# Refining a minibinder against Shewanella NapF

The target is the ferredoxin-type protein NapF from an unclassified Shewanella, possibly a single domain of it: MAIDAQKRRLFRRQPSSSIRPPYSRTDADFTDLCNRCQLCIPTCDTGILIAGDGGFVEVDFTKGECTFCGKCQQVCEAPVFNPEQAKPWSHLAVVAHHCLAFEGVMCQTCRDNCDVTAIRFDLHAKPAPTPHINPDLCNGCGACVASCPVQAITMKVPTSTD

The starting design is a 72-residue minibinder: SPKEELLNELKRIVKEYKGTDEYHEKLKELAVKVVRKLDSKKAIRAFLEKARDELGGKVRANIKMHIYKARQ

The site consists mostly of target loops. It includes the acidic Glu65, Glu84 and Asp115, the aromatic Tyr23 and Phe68, and the aliphatic Val116 and Leu137. The binder meets it with helix 4, a loop around position 20, and parts of helices 2 and 3.

All structures and binding effects described here are computed predictions, not measurements. Each mutant is built from and compared with the parent sequence, the best design up to that point.

## Gly57Ala/Arg60Leu/Lys64Leu

If you make Gly57Ala/Arg60Leu/Lys64Leu in this binder, predicted binding drops sharply. All three positions lie in helix 4. In the parent, Gly57 and Arg60 only graze the target, while Lys64 rests against target Tyr23 and hydrogen-bonds to the backbone of Pro83 and Gln85. Leucine's side chain cannot form such bonds, a plausible cause, but the mutant has no reliable docked structure to check.

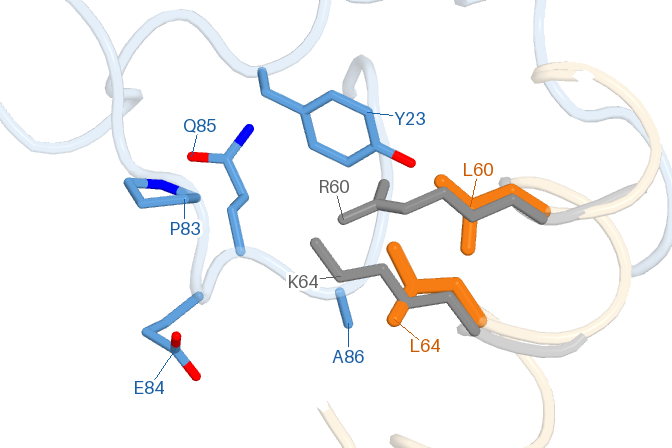
Lys64Leu and Arg60Leu, laid onto the parent's pose near target Tyr23 and Pro83 to Ala86, with old side chains gray, new ones orange and target residues blue. Here and below, any dashes link polar atoms that lie close in one sampled model; the text goes by what most predictions agree on, which may be fewer bonds.

## Asp21Glu/His24Asn/Arg60Gln

Asp21Glu/His24Asn/Arg60Gln is predicted to benefit binding. In the binder's loop, Glu21 keeps the salt bridge to target Arg120. In helix 2, Asn24 retains histidine's contact with target Leu137, and its amide adds a hydrogen bond to the Val116 backbone. Gln60 makes no lasting contact.

Elsewhere, binder Lys58 gains a salt bridge to target Asp115 and binder Met65 reaches target Leu137, although binder Tyr23 leaves target Val116. The new backbone bond may help, but no single change can be credited. This mutant becomes the parent sequence.

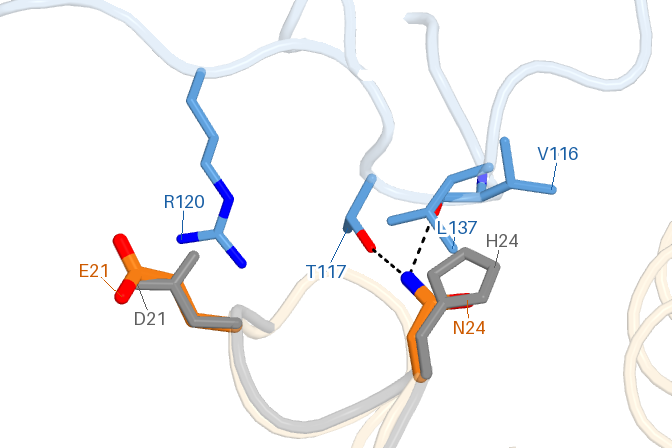
His24Asn and Asp21Glu with target Val116, Thr117, Arg120 and Leu137.

## Gly57Gln/Lys58Leu/Lys64Tyr

When Gly57Gln/Lys58Leu/Lys64Tyr is introduced, modelled binding is greatly weakened. The parent's Lys58, in helix 4, forms salt bridges with target Glu65 and Asp115, whereas Leu58 has no steady partner. The binder docks differently, with Gln57 against target Pro149 and Tyr64 among His98, Leu100, Glu103 and Val150. Removing both lysines may leave too little to hold the original pose.

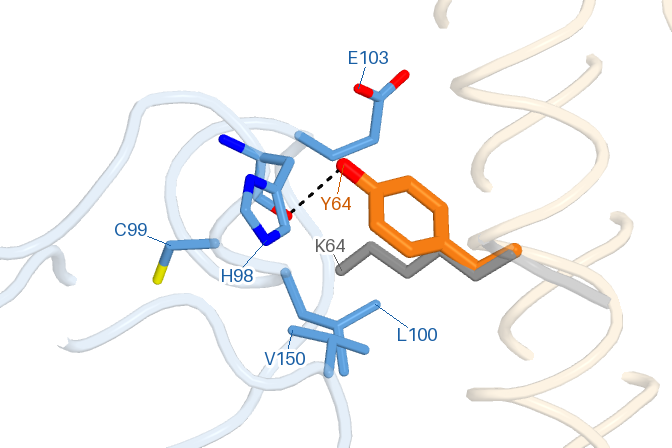
Lys64Tyr with target His98, Leu100, Glu103 and Val150, the old binder laid onto the new pose.

## Lys18Phe/Glu21Leu/Tyr68Asp

The Lys18Phe/Glu21Leu/Tyr68Asp mutant performs far worse than the parent in predicted binding. No dependable pose emerges. In the parent, loop residues Lys18 and Glu21 meet target Asp115 and Arg120, and Tyr68 in helix 4 hydrogen-bonds to target Glu84 while lying along Gln85 and Ala86. Aspartate at 68 would put a negative charge near Glu84, and the hydrophobic loop replacements would no longer complement their charged neighbours.

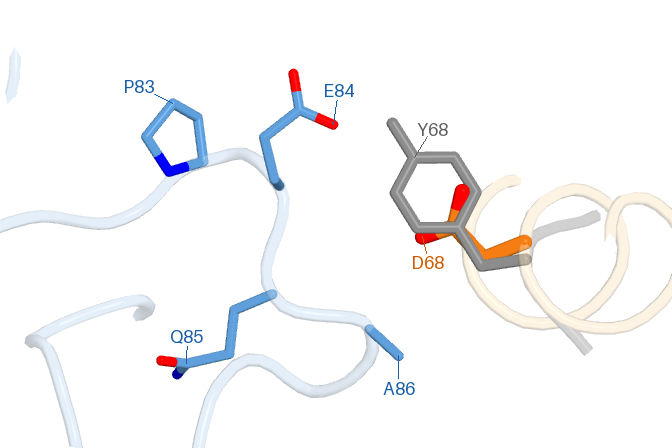
Tyr68Asp with target Pro83, Glu84, Gln85 and Ala86.

## Gly19Ala/Glu21Asp/Arg71Lys

Make Gly19Ala/Glu21Asp/Arg71Lys, and predicted binding goes down. Ala19, like the glycine before it, only brushes the target. Asp21 loses the salt bridge to target Arg120, and Lys71, in helix 4, loses arginine's salt bridge to target Glu84. Both keep their charge but have less reach. Length may not be the whole explanation, since aspartate does reach Arg120 in the starting design.

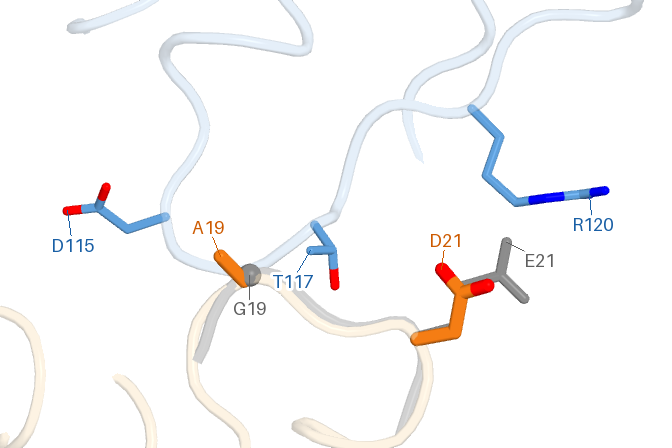
Gly19Ala and Glu21Asp with target Asp115, Thr117 and Arg120.

## Arg52Gln/Ala61Tyr/Lys69Glu

Arg52Gln/Ala61Tyr/Lys69Glu is predicted to be highly detrimental to binding. In the parent, Arg52 in helix 3 leans on target Cys69, Ala61 in helix 4 sits against target Phe68, and Lys69 skims target Asp136. Tyrosine may be too large for alanine's space, and glutamate could repel Asp136. The model cannot place this mutant with confidence, so both ideas remain conjecture.

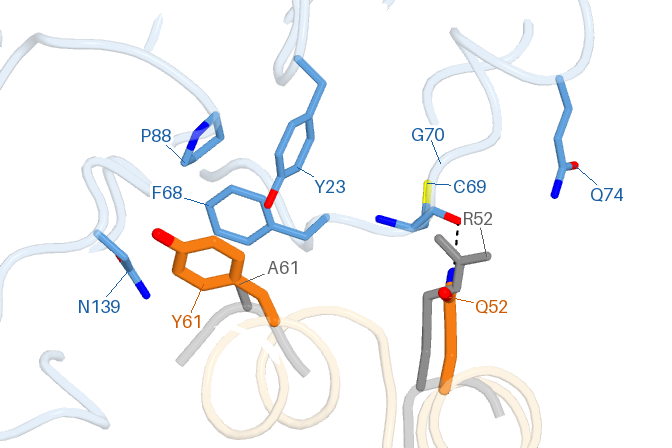
Ala61Tyr and Arg52Gln with target residues including Tyr23, Phe68 and Cys69.

## Lys18His/Lys58Gly/Asn62Ser

With Lys18His/Lys58Gly/Asn62Ser, computed binding is much weaker. His18 still touches target Asp115, but Ser62 in helix 4 largely gives up asparagine's contact with target Val116. Gly58 loses the salt bridges to target Glu65 and Asp115, keeping only slight contact with Thr67 and Phe68. That is the most visible loss, and glycine may also destabilize the helix.

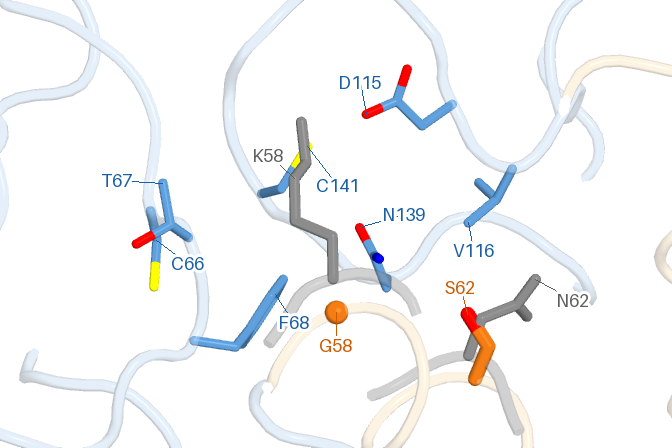
Lys58Gly and Asn62Ser with target residues including Thr67, Phe68, Asp115 and Val116.

## Lys64His

Against the target, the Lys64His mutant is predicted to do far worse than the parent. Histidine loses the hydrogen bond to the target's Pro83 backbone and hardly meets its Tyr23. Binder Met65 and Tyr68 also lose some of their packing. This isolated change shows that position 64 matters, probably because lysine's long, flexible chain can lie along a ring while delivering a charged donor to a backbone carbonyl.

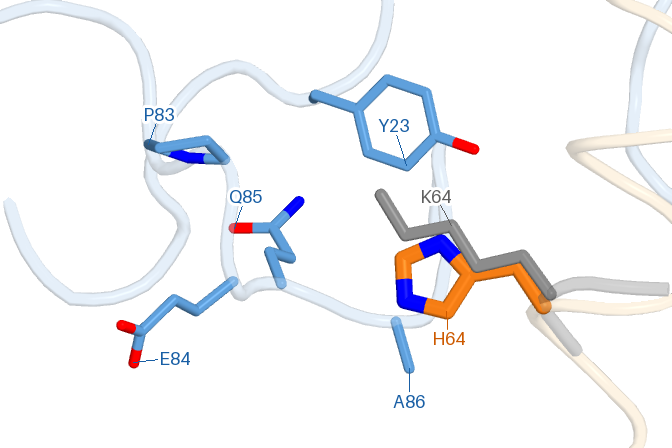
Lys64His with target Tyr23 and Pro83 to Ala86.

## Lys50Ala

If you make Lys50Ala, predicted binding stays about the same. Neither lysine nor alanine at this helix 3 position has a persistent target contact, which probably explains the tolerance. The parent keeps Lys50.

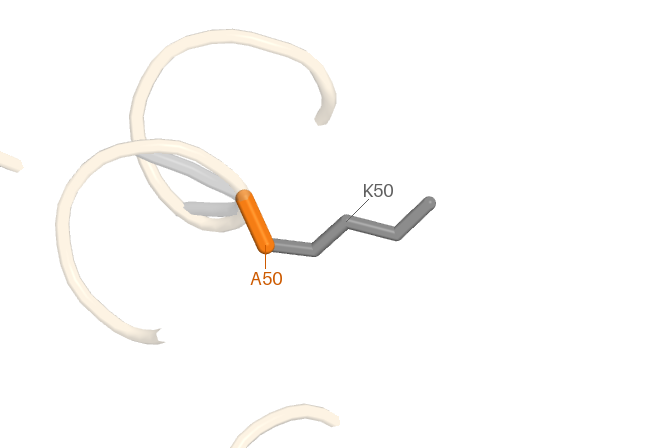
Lys50Ala, with no target residue close enough to be drawn.

## Glu21Gln/Arg52Leu/Ala61Gly

Glu21Gln/Arg52Leu/Ala61Gly is expected to harm binding severely, and it yields no trustworthy pose. Gln21 lacks the charge that pairs with target Arg120, Leu52 shortens the side chain beside target Cys69, and Gly61 removes the methyl group that meets target Phe68. Their contributions cannot be separated.

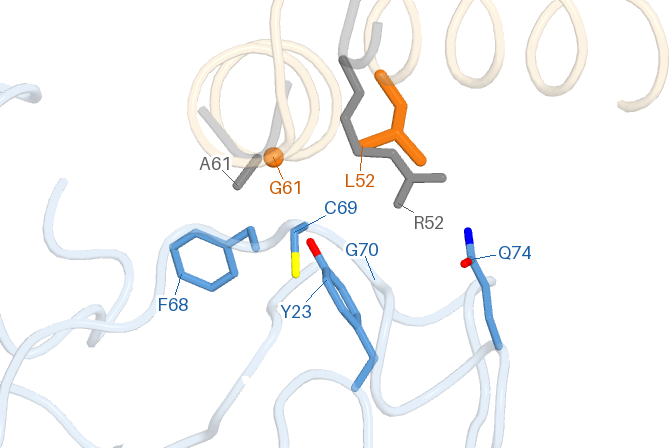
Arg52Leu and Ala61Gly with target residues including Phe68, Cys69 and Gly70.

## Lys69Arg

When Lys69Arg is introduced, predicted binding improves. Where lysine only skims target Asp136, arginine hydrogen-bonds to its backbone. Binder Met65 also gains contact with target Ala86, while binder Tyr68 loses Gln85. The longer reach and broad donor surface of the guanidinium group seem to outweigh its closeness to the positive target Lys87. This mutant becomes the parent sequence.

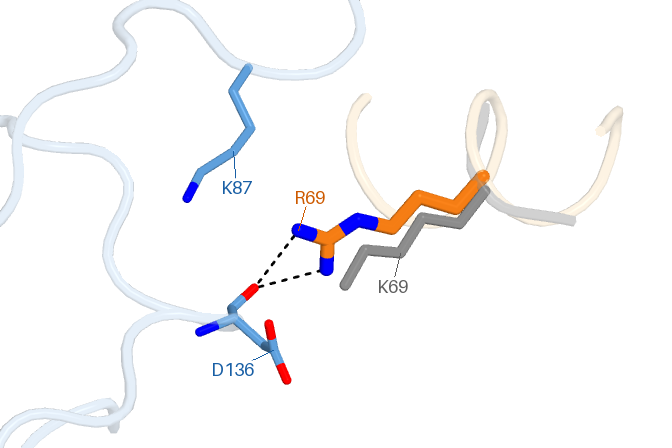
Lys69Arg with target Lys87 and Asp136.

## Glu21Ile

The Glu21Ile mutant performs worse than the parent in predicted binding. The contacts do not explain this well: in the current parent, Glu21 no longer holds a steady salt bridge, and Ile21 just brushes target Arg120. Binder Asn24 even gains a hydrogen bond to target Thr117. An acidic residue may simply suit this loop, near an arginine, better than a hydrophobic one.

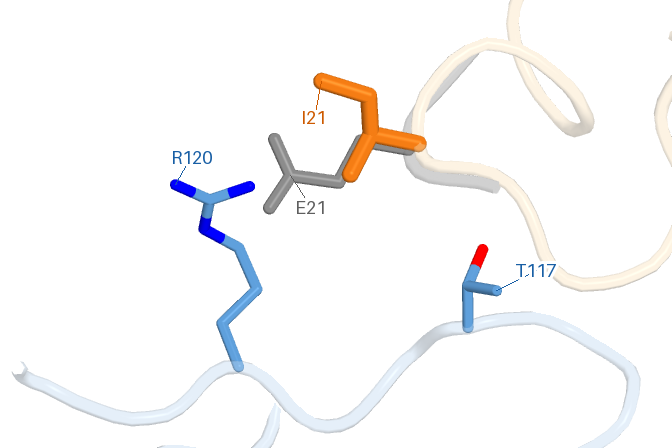
Glu21Ile with target Thr117 and Arg120.

## Asn24His/Lys64Gln/Arg69Lys

Make Asn24His/Lys64Gln/Arg69Lys, and modelled binding falls steeply. His24 and Lys69 lose the hydrogen bonds to the target backbone at Val116 and Asp136, and Lys69 stays near target Lys87. Gln64 preserves lysine's contacts but not its charge. Binder Lys58 also parts from target Asp115, and new hydrogen bonds from binder Thr20 and Asn62 apparently do not compensate. Reversing Lys69Arg probably accounts for part of the loss.

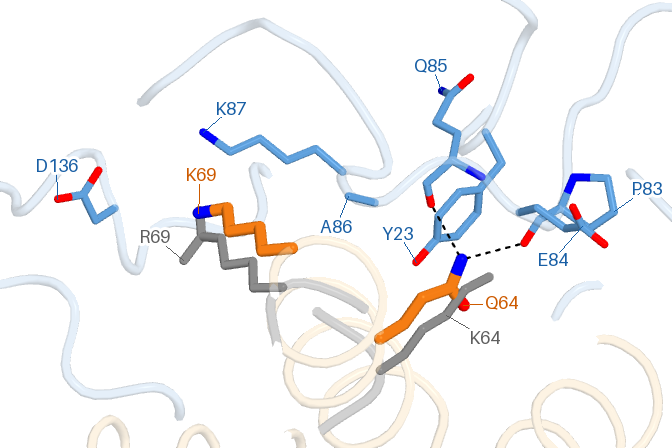
Lys64Gln and Arg69Lys with target residues including Tyr23, Pro83, Lys87 and Asp136.

## Arg52Phe/Met65Pro/Arg69Leu

Arg52Phe/Met65Pro/Arg69Leu is likely, by prediction, to be very damaging to binding. Phe52 keeps the contact with target Cys69. Met65 in helix 4 spans target Ala86, Lys87 and Leu137, but proline touches only Lys87, and Leu69 gives up the Asp136 bond. Proline may also distort the main binding helix, which would fit binder Lys58 losing its hold on target Thr67.

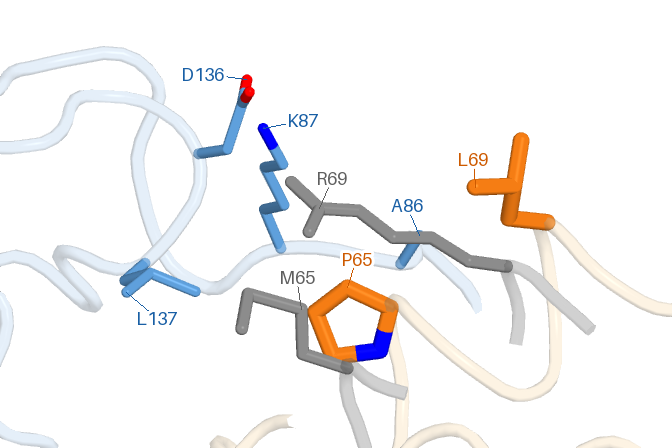
Met65Pro and Arg69Leu with target Ala86, Lys87, Asp136 and Leu137.

## Lys58Gln

Introducing Lys58Gln greatly weakens predicted binding. Glutamine still lies against target Asp115 and Cys141 and finds a hydrogen bond to Asn139. However, the salt bridges to target Glu65 and Asp115 disappear, as does the backbone hydrogen bond with Thr67. A neutral polar side chain can occupy this site, so the missing positive charge is the likely problem.

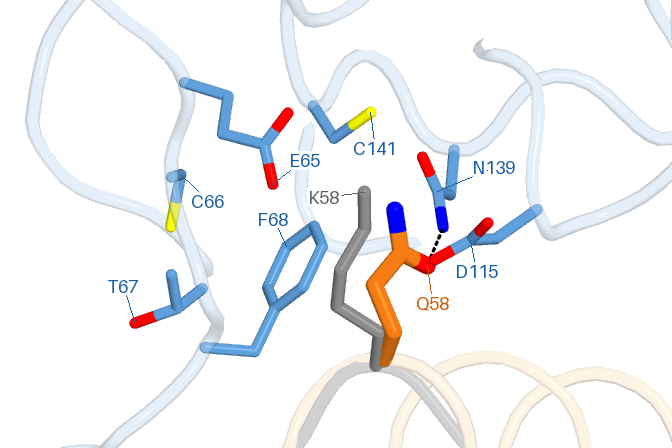
Lys58Gln with target residues including Glu65, Thr67, Asp115 and Asn139.

## Lys58Phe

The Lys58Phe mutant is computed to bind far worse than the parent. No convincing complex is found. A bulky, uncharged ring cannot replace lysine's pairing with target Glu65 and Asp115. Together with the glutamine result, this suggests that the site needs charge more than added hydrophobic surface.

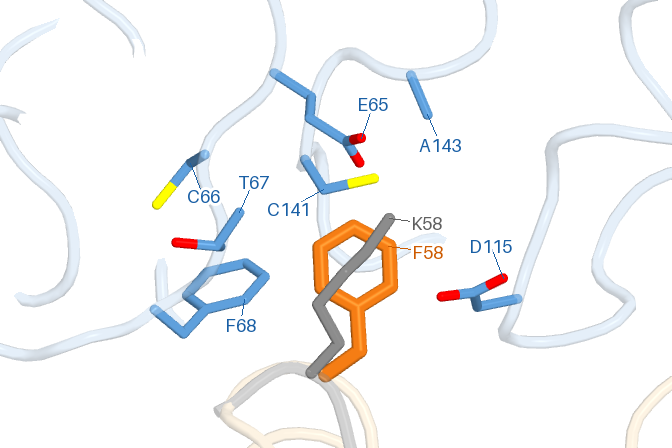
Lys58Phe, laid onto the parent's pose, with target residues including Glu65, Phe68 and Asp115.

## Lys18Gln/Asn24His/Ala61Gln

If you make Lys18Gln/Asn24His/Ala61Gln, predicted binding goes down a long way. Gln18 still touches target Asp115 but loses the salt bridge that lysine makes in this parent. His24 keeps the Val116 backbone bond here, so that bond does not require asparagine. Gln61 adds contacts with target Tyr23 and Pro88, yet binder Met65 loses target Ala86 and Lys87. The larger residue at 61 may nudge helix 4 out of place, though its effect is not isolated.

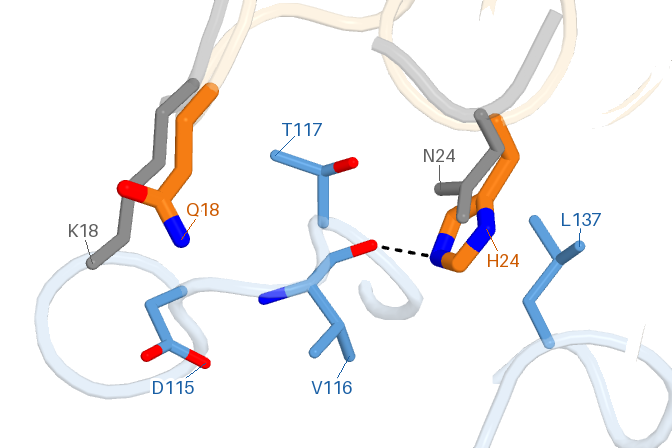
Asn24His and Lys18Gln with target Asp115, Val116, Thr117 and Leu137.

## The final design and what the target wants

The best design carries Asp21Glu/His24Asn/Arg60Gln/Lys69Arg. It has a confidently modelled interface and is predicted to bind far better than the starting design.

Its sequence is: SPKEELLNELKRIVKEYKGTEEYNEKLKELAVKVVRKLDSKKAIRAFLEKARDELGGKVQANIKMHIYRARQ

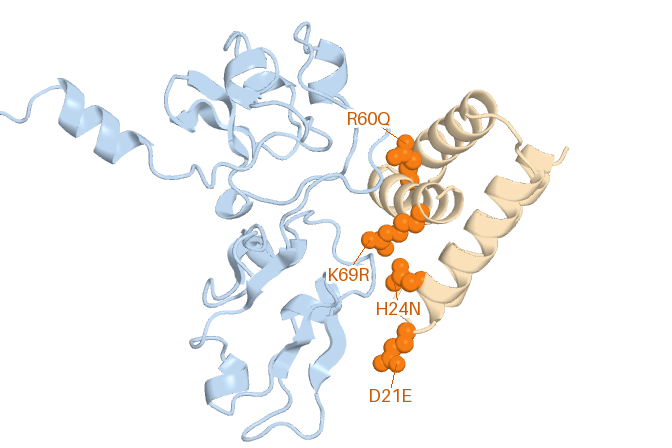
The whole final complex, with the target pale blue, the binder pale orange, and side chains that differ from the start as orange spheres.

The predictions favor a binder whose helix 4 presents long, positive side chains to the target's acidic groups and exposed backbone. Single changes give the clearest support to Lys58, which pairs with target Glu65 and Asp115; Lys64, which lies against target Tyr23 and bonds to the Pro83 backbone; and Arg69, which reaches the target's Asp136 backbone. Glutamate is also preferred over isoleucine at binder position 21.

Evidence for the other positions comes from combined changes and modelled contacts. It favors a small Ala61 against target Phe68, a flexible, hydrophobic Met65 across target Ala86, Lys87 and Leu137, and an aromatic donor, Tyr68, at target Glu84. Around these, binder Arg45 and Arg71 pair with target Glu84, binder Lys18 pairs with target Asp115, and binder Asn24 bonds to the target's Val116 backbone.

Above all, the predictions argue against replacing the lysines at binder positions 58 and 64 with neutral residues, even ones that keep many contacts. More tentatively, they disfavor acidic residues facing target Glu84 or Asp136, bulk at binder position 61, and proline or added glycine within helix 4.